Antibody Fv design against a Hydrogenobaculum SpoVG family protein

The starting design was an antibody Fv of 232 residues, modelled with loops from both its heavy chain (HC) and its light chain (LC) against a SpoVG family protein from an unclassified Hydrogenobaculum. The target sequence may represent one domain of that protein.

Target: MNVYIEKFYSFEVDYRNYRVLGYVDVKLENAVRLKYIKVLQNKLDNSVFLQMPTCKDSKKPFFELLDQNITEYIKQNVLKMLSENL

Starting design: VH: QVQLVESGGGVVQPGRSLRLSCAASGFTFSKADMHWVRQAPGKGLEWVAVITRNGNFKSYIESVKGRFTISRDNSKNTLYLQMNSLRVEDTAVYYCALDYEGSDEDSFNWGQGTLVTVSS VL: DVVMTQSPLSLAVTLGQPASISCRSTQSLVDIDGETYLNWFQQRPGQSPRRLIYKASKRASGVPDRFSGSESGTDFTLKISRVEAEDVGLYYCMQELQSPFTFGQGTKVEIK

Folding the sequences together gives this model.
């Protein structure tokens, strides 16, 4: 599956247990654009995880990434982009 | 029995430094995040800083960034606040507080406070 | 910053009567784990604070069951079902969702 990182919006906010690093837009198979995927960092071990955009009322995600290889690809590319801008 | 004892407060002139200590006992210190919270005389509570239980992350209110440093020594069960370039508006009772979120209980316990007075 | 606004700022209550304190946040305090990061603290005269309620509605260990907390959106309420003499003091709400953590202005509870 072709995964393309279209844009990363750097934006840091500190929450109790994690830091928001920003948001990412991705394109899948040159056919589907997923927007506003939140990129989070655990404050204890610095590991990165993603949160899909959620419905305001239900707090449920609008979509899920079922293939964890896509999730890992996004995480690694965002981490690379952040390290190159340091 | 959980115990938090602050020390190191006193009267100092503006621009000087103080180091506060918080001695902890009666719980596993390394399992708790630690906070400093202050209260100016006759005023409300103001959160100052937090440090994660492993010391990996620190956060401060904007007015103390670059002047105050929170730290901990888990081998000595002690929390610290290094306060540099003190200002009159830093005058307050300083409390340390533990913050533990467990699977079967949460705890948030305060010490008795130590008074810091910054005056000319 | 998340602003916490308490009302009333002062409250005089007859012993044995109920008391209610409100707190409002400028944004939702619900985190990704579904929990609401709102605390209530009590500070008796001359003492350090103690936690009464955490996660908006959960009573801390050792807190009498006359204290309860509730939430509705960004509005939070601490209730004391029957005020006792030992309940005199200052009460603060505090959000613990997002740094900087912030307190309300405090509510002074007195016996009239």
């Amino acid at each position: 599956m072709n995964v393309y990182i279209e844009k990363f919006y750097s934006f840091e906010v500190d929450y109790r247990n994690y830091r928001v690093l920003g948001y990412v837009d991705v394109k899948l198979e040159n056919a589907v654009r997923l927007k506003y995927i939140k990129v989070l960092q655990n404050k204890l071990d610095n590991s990165v995880f993603l949160q899909m955009p959620t419905c305001k009322d239900s707090k449920k995600p609008f979509f899920e990434l079922l293939d964890q290889n896509i999730t890992e690809y996004i995480k690694q590319n965002v981490l690379k982009m952040l390290s190159e801008n340091l | 029995q959980v115990q938090l004892v602050e020390s190191g407060g006193g009267v100092v002139q503006p621009g000087r430094s103080l180091r506060l200590s918080c001695a902890a006992s009666g719980f596993t210190f390394s399992k708790a995040d630690m906070h400093w919270v202050r209260q100016a005389p006759g005023k409300g509570l103001e959160w100052v800083a937090v440090i994660t239980r492993n010391g990996n992350f620190k956060s401060y209110i904007e007015s103390v960034k670059g002047r105050f440093t929170i730290s901990r020594d888990n081998s000595k069960n002690t929390l610290y606040l290094q306060m540099n370039s003190l200002r009159v508006e830093d005058t307050a009772v300083y409390y340390c507080a533990l913050d533990y979120e467990g699977s079967d209980e949460d705890s948030f316990n305060w010490g008795q406070g130590t008074l810091v007075t910054v005056s000319s | 910053d998340v602003v916490m606004t308490q009302s009333p700022l002062s409250l005089a209550v007859t012993l044995g009567q109920p008391a209610s304190i409100s707190c409002r946040s400028t944004q939702s305090l619900v985190d990704i784990d579904g929990e609401t990061y709102l605390n209530w603290f009590q500070q008796r005269p001359g003492q350090s604070p103690r936690r009464l309620i955490y996660k908006a509605s959960k009573r801390a260990s050792g807190v009498p069951d006359r204290f309860s907390g509730s939430e509705s959106g960004t509005d939070f309420t601490l209730k004391i079902s029957r005020v006792e003499a030992e309940d005199v003091g200052l009460y603060y709400c505090m959000q613990e969702l997002q740094s900087p953590f912030t307190f309300g202005q405090g509510t002074k509870v007195e016996i009239k």

Residues are numbered sequentially along each chain, without an antibody numbering scheme. Binder residues carry HC or LC, and residues without a prefix belong to the target. All structures and all changes in binding were computed, and none was checked by experiment.

In the starting model, LC CDR3 ran along target residues V13 to R16, pairing backbone to backbone with D14 and R16. The loop residue R16 formed salt bridges with LC E96, HC D99 and HC E101, and lay against LC Y37 and LC F101. LC CDR1 covered Y18, while HC CDR2 sat on the loop containing K43 and L44. Each candidate was made from the working design, meaning the best design up to that point, and compared with it.

1. The substitutions were HC F57G, LC D31L and LC E96D. HC F57 had packed against D14, R19 and K43, LC D31 had touched and hydrogen-bonded to Y18, and LC E96 had formed a salt bridge with R16. The predicted effect on binding was a severe impairment, and the starting design was retained. The candidate could not be placed on the target reliably, so its contacts were unknown. Losing an aromatic ring and a hydrogen-bonding carboxylate could both have been costly, but the three changes could not be separated.

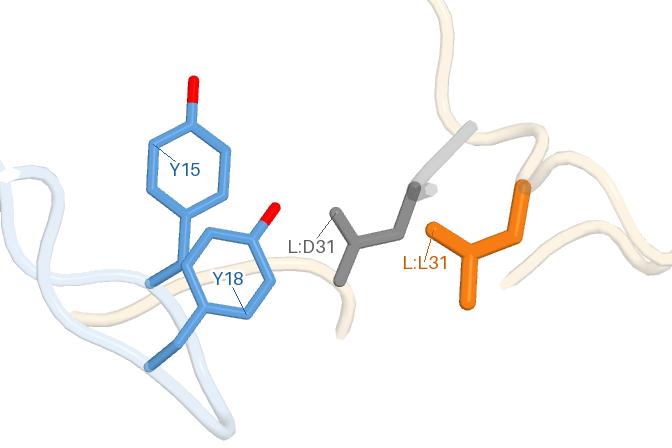
LC D31L near target Y15 and Y18, with the variant laid onto the earlier design's pose, the old side chain in gray, the new one in orange and target residues in blue. Dashes in these pictures mark polar contacts in a single prediction; the discussion ignores those that don't recur across predictions.

2. LC E96D was made alone, shortening by one methylene the CDR3 acid that lay against R16 and paired with its charge. Predicted binding was on par with that of the working design, and the substitution was not kept. LC D96 preserved the packing and the salt bridge. LC Y37 gained a hydrogen bond to N17, while HC E101 lost its salt bridge with R16 and HC F57 moved off R19. These shifts may have offset one another.

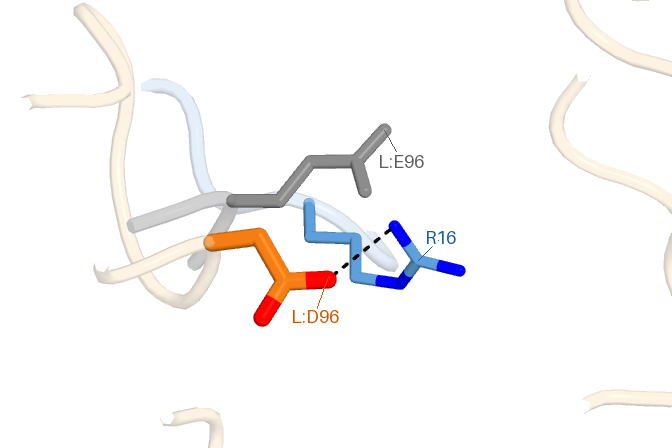
LC E96D beside target R16.

3. LC L97K put a positive charge in CDR3, where leucine had packed against Y15 and made a backbone hydrogen bond with R16. With this substitution, recognition of the target was predicted to deteriorate, and it was dropped. LC K97 made the same contacts, so these did not explain the result. A flexible, charged side chain was probably a poorer partner for the Y15 ring, especially with the positive R16 nearby.

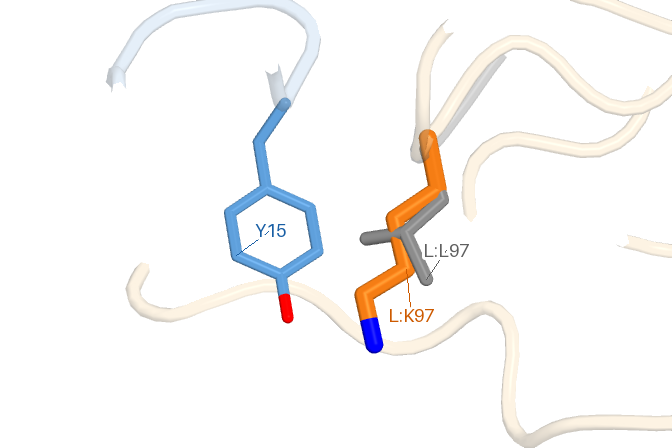
LC L97K beside target Y15.

4. LC S99I replaced a small polar CDR3 residue that had touched D14 and paired with its backbone. Set against the working design, the variant was predicted to be a stronger binder, and it became the new working design. LC I99 kept both interactions with D14 and also reached Y15. Elsewhere, LC Y37 gained a hydrogen bond to N17 and HC E101 lost its salt bridge with R16. Candidate 2 had shown those same shifts without benefit, so the added hydrophobic cover on Y15 was the likelier source of the gain.

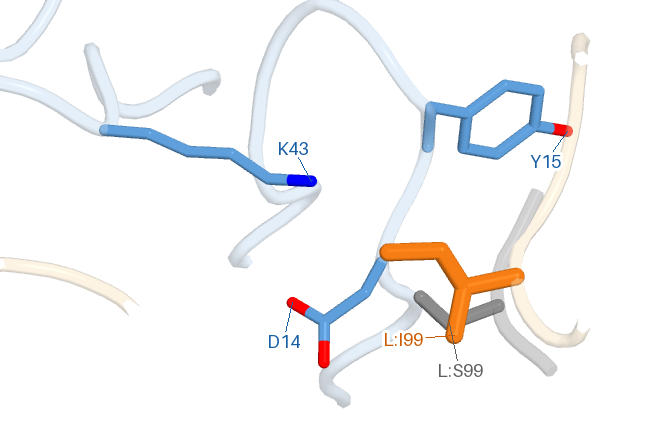
LC S99I with target D14, Y15 and K43.

5. LC E96D was tried again, now alongside LC I99. The glutamate had still been packed against R16 and salt-bridged to it. The computed result was a probable improvement in binding, and the substitution was carried forward. LC D96 made the same contacts as the glutamate, which left the gain unexplained. The shorter acid may have suited the pocket once LC I99 was present. A substitution that was neutral in one background had proved useful in another.

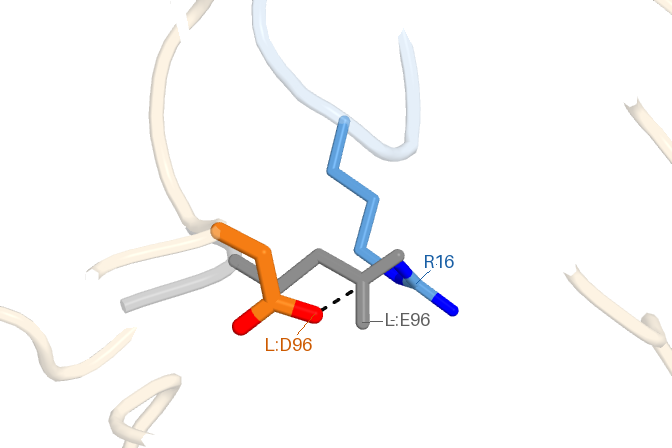
LC E96D beside target R16, in the design carrying LC I99.

6. LC I32L moved the branch point of a CDR1 side chain that had rested on the strand residues Y18 and Q51. Modelled binding was about equal to that of the working design, which stayed as it was. LC L32 rested on the same residues, and LC Q98 lost its contact with Y15. This patch appeared to accept either aliphatic shape.

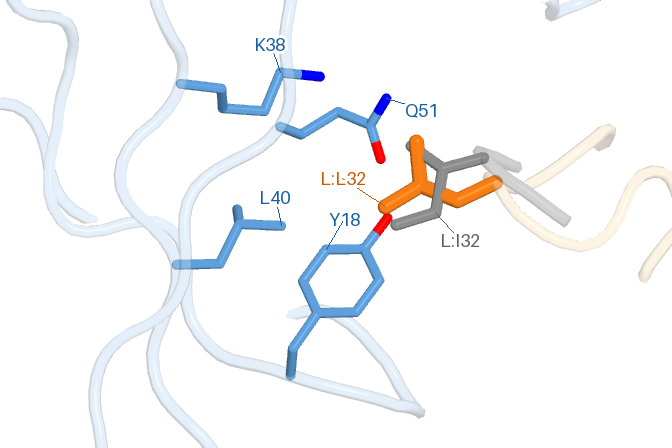
LC I32L with target Y18, K38, L40 and Q51.

7. The substitutions were HC F57L, LC D31S and LC L97G. HC F57 had packed against D14, R19 and K43. LC D31 had lain against Y18 and hydrogen-bonded to both N17 and Y18, and LC L97 had covered Y15 while pairing with the R16 backbone. Recognition of the target was predicted to deteriorate sharply, and the candidate was discarded. The modelling gave no dependable binding arrangement. Each substitution made a contacting side chain smaller, which may have weakened several parts of the interface at once.

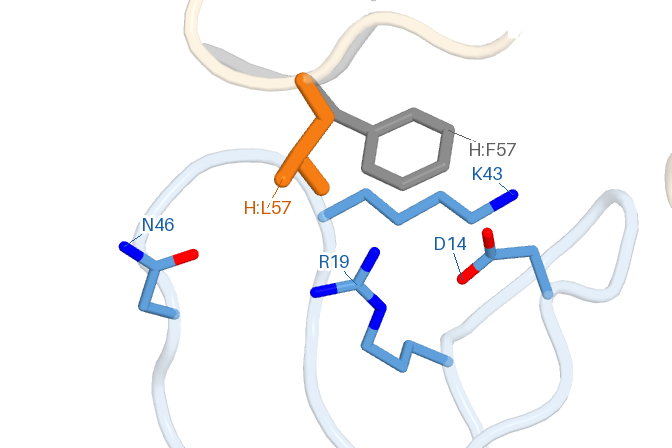
HC F57L near target D14, R19, K43 and N46, with the variant laid onto the earlier design's pose.

8. LC S28D, LC I32L and LC L97F were made together. LC S28, in CDR1, had had no consistent contact with the target. LC I32 had rested on Y18 and Q51, and LC L97 had touched Y15 and paired with the R16 backbone. The variant was predicted to bind more strongly than the working design, and all three substitutions were carried forward. LC D28 formed a salt bridge with the loop residue K59, to which LC V30 also gained a backbone hydrogen bond. LC L32 and LC F97 kept their predecessors' contacts. Because LC I32L had been neutral alone, the new charge pair and the larger ring against Y15 were the likelier contributors, though neither was isolated.

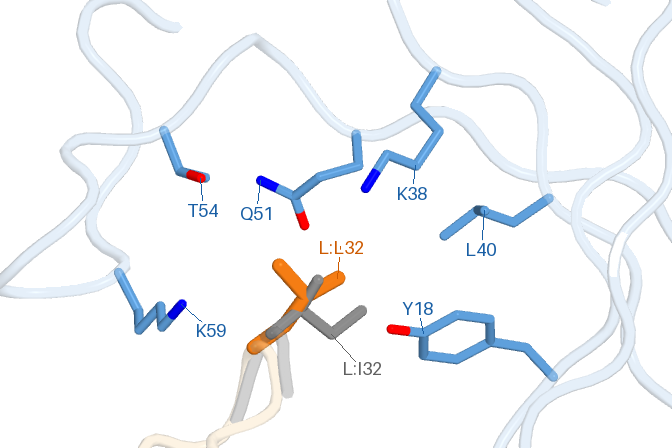
LC I32L with target Y18, K38, L40, Q51, T54 and K59.

9. LC Y37S removed the ring from a CDR1 tyrosine that had packed against R16 and hydrogen-bonded to N17. The prediction was a large impairment of binding, so the tyrosine stayed. LC S37 made no lasting contact with the target. LC D31 also lost its hydrogen bonds to N17 and Y18, and LC V30 lost its bond to K59. Serine was probably too short to reach, and the wider losses suggested that the tyrosine helped seat the whole loop.

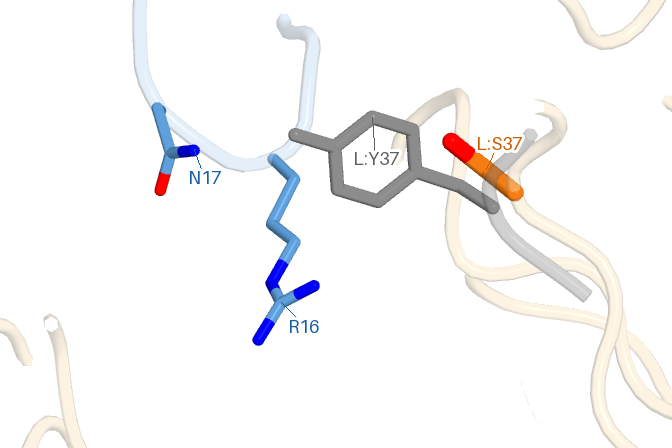
LC Y37S with target R16 and N17.

10. The substitutions were HC T52Y, HC D99P and HC F108D. HC T52, in CDR2, had packed against L44. In CDR3, HC D99 had formed a salt bridge with R16, which HC F108 had only grazed. Predicted binding was far worse than that of the working design, and none was kept. HC Y52 packed against R16 and K43, hydrogen-bonding to the R16 backbone and to K43, while HC P99 and HC D108 made no stable contact. HC F57 picked up Q41 and N46, and HC S59 bonded to D14, but HC N54 and HC N56 no longer packed against L44, and HC N56 lost its bond to the K43 backbone. The new contacts apparently could not make up for the lost salt bridge and the displaced CDR2, although no one substitution could be blamed.

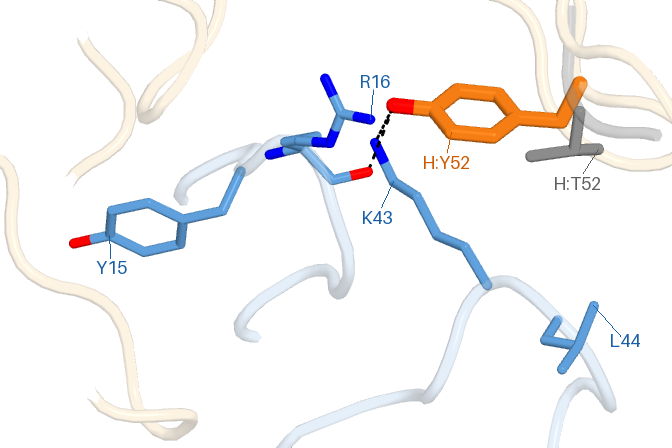
HC T52Y with target Y15, R16, K43 and L44.

11. HC R53S shortened and neutralized a CDR2 residue that had packed against L44. Recognition of the target was expected to continue essentially unaltered, and the working design kept its arginine. HC S53 only brushed L44. The arginine's contact probably contributed little, perhaps because its CDR2 neighbours also covered that leucine.

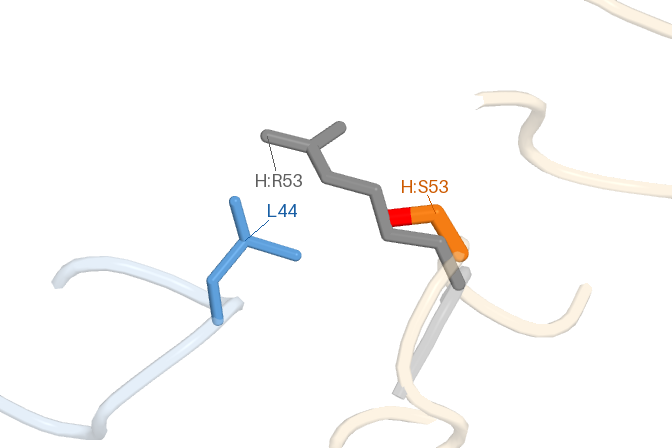
HC R53S beside target L44.

12. LC F97V put a small branched side chain in place of the ring that had lain against Y15, at the position paired with the R16 backbone. Against the working design, the variant was a weaker binder in the prediction and was set aside. LC V97 kept both contacts, but LC D31 and LC Y37 lost their hydrogen bonds to N17, and LC V30 lost its bond to K59. Valine may have filled the space too poorly to support the neighbouring CDR1. Taken with candidate 3, this suggested that the position needed both bulk and hydrophobicity.

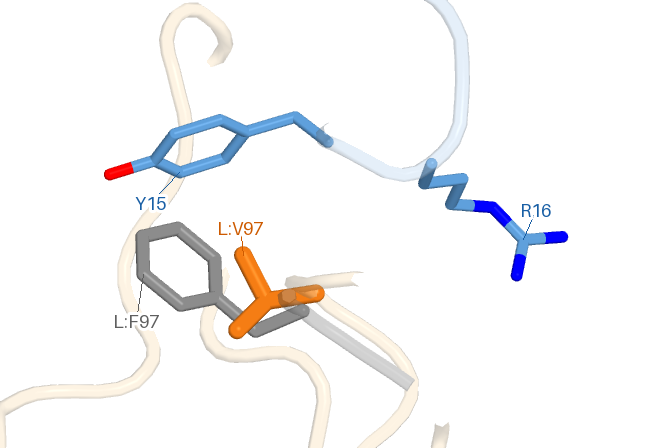
LC F97V with target Y15 and R16.

13. The substitutions were HC N54Y, LC D28S and LC Y37F. HC N54 had touched L44 and hydrogen-bonded to its backbone, LC D28 had paired with K59, and LC Y37 had packed against R16 and bonded to N17. The modelled effect on binding was a large impairment, and the working design was unchanged. HC Y54 and LC F37 kept their packing but lost the hydrogen bonds, and LC S28 no longer engaged the target. LC L32 gained contact with F49, while HC N56 came off L44, LC V30 lost its bond to K59, and LC D31 lost its bond to N17. Packing alone seemed unable to replace the polar interactions, though the share of each was unknown.

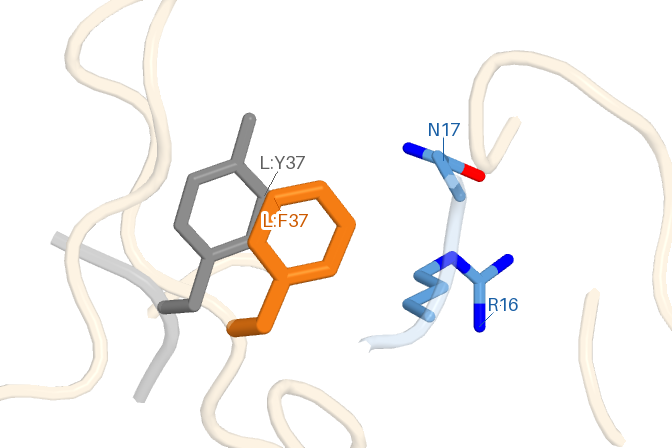
LC Y37F with target R16 and N17.

14. HC N56I, LC L32I and LC F97D were combined. HC N56 had packed against L44 and hydrogen-bonded to N46 and the K43 backbone. LC L32 had rested on Y18 and Q51, and LC F97 had covered Y15 and paired with the R16 backbone. Computed binding was much worse than that of the working design, and the candidate was dropped. HC I56 made only glancing contact with K43, L44 and N46. LC I32 and LC D97 kept the earlier contacts, and LC V30 lost its bond to K59. Since isoleucine and leucine had been interchangeable at LC 32, the likelier causes were the missing asparagine amide, the charge placed against Y15, or both.

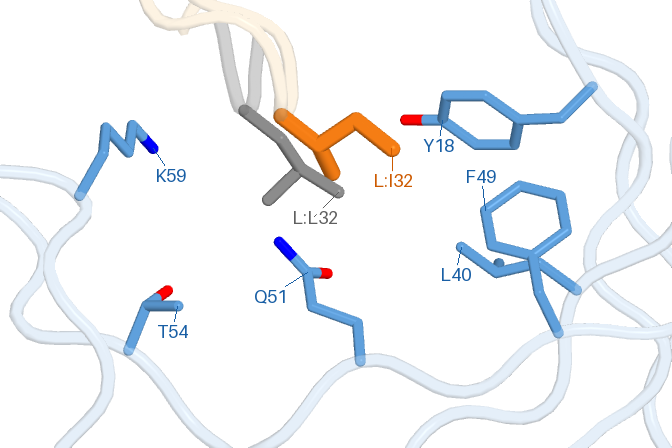
LC L32I with target Y18, L40, F49, Q51, T54 and K59.

15. LC D31A removed the CDR1 carboxylate from a residue that had hydrogen-bonded to N17 and Y18 and lain against Y18. Recognition of the target was predicted to deteriorate greatly, and the aspartate was retained. LC A31 had no persistent target contact. LC L32 picked up L40 and F49, LC V30 lost its bond to K59, and HC N56 exchanged its bonds to K43 and N46 for one to the L44 backbone. Changes in both chains suggested that the aspartate helped orient the entire Fv. Its loss may also have contributed to the results for candidates 1 and 7.

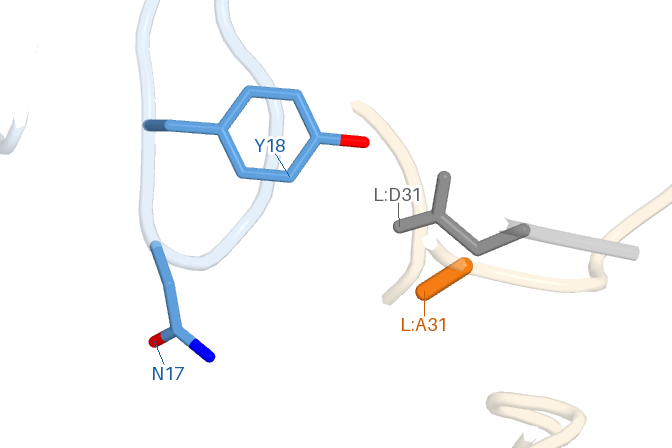
LC D31A with target N17 and Y18.

The best design overall was candidate 8, which carried LC S28D, LC I32L, LC E96D, LC L97F and LC S99I on an unchanged HC. It was predicted to bind far better than the starting design, and its interface was modelled with confidence.

Final design: VH: QVQLVESGGGVVQPGRSLRLSCAASGFTFSKADMHWVRQAPGKGLEWVAVITRNGNFKSYIESVKGRFTISRDNSKNTLYLQMNSLRVEDTAVYYCALDYEGSDEDSFNWGQGTLVTVSS VL: DVVMTQSPLSLAVTLGQPASISCRSTQDLVDLDGETYLNWFQQRPGQSPRRLIYKASKRASGVPDRFSGSESGTDFTLKISRVEAEDVGLYYCMQDFQIPFTFGQGTKVEIK

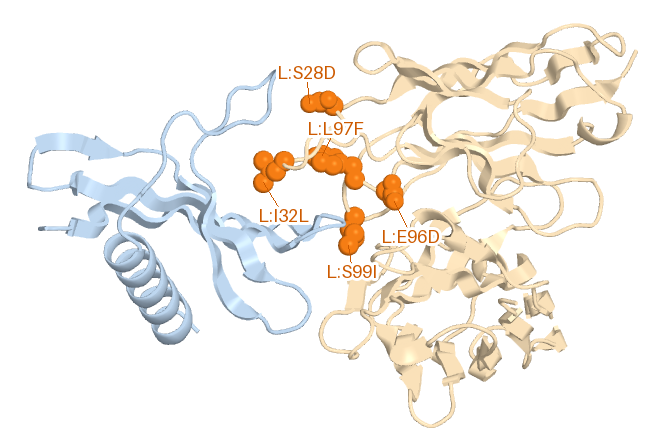
The whole final complex, with the target in pale blue, the binder in pale orange and the side chains that differ from the start as orange spheres.

The predictions favored a binder centred on target residues D14 to Y18. LC CDR3 paired with the backbone of this stretch and did best with large hydrophobic side chains on Y15, namely phenylalanine at LC 97 and isoleucine at LC 99. R16 was held by acids at LC 96 and HC 99 and by rings at LC 37 and LC 101, with aspartate preferred at LC 96 once LC I99 was present. The clearest single-residue requirements were aspartate at LC 31 and tyrosine at LC 37, which supplied the hydrogen bonds to N17 and Y18.

At the edges, the predictions favored an acid at LC 28 facing K59, the asparagines at HC 54 and HC 56 bonding to the K43 and L44 backbone, and phenylalanine at HC 57, although these were changed only in combinations. LC 32 accepted leucine or isoleucine, and HC 53 tolerated serine. The changes to avoid, on these predictions, were a charged or small side chain at LC 97, truncation of LC D31 or LC Y37, and trading established hydrogen bonds or salt bridges for extra bulk.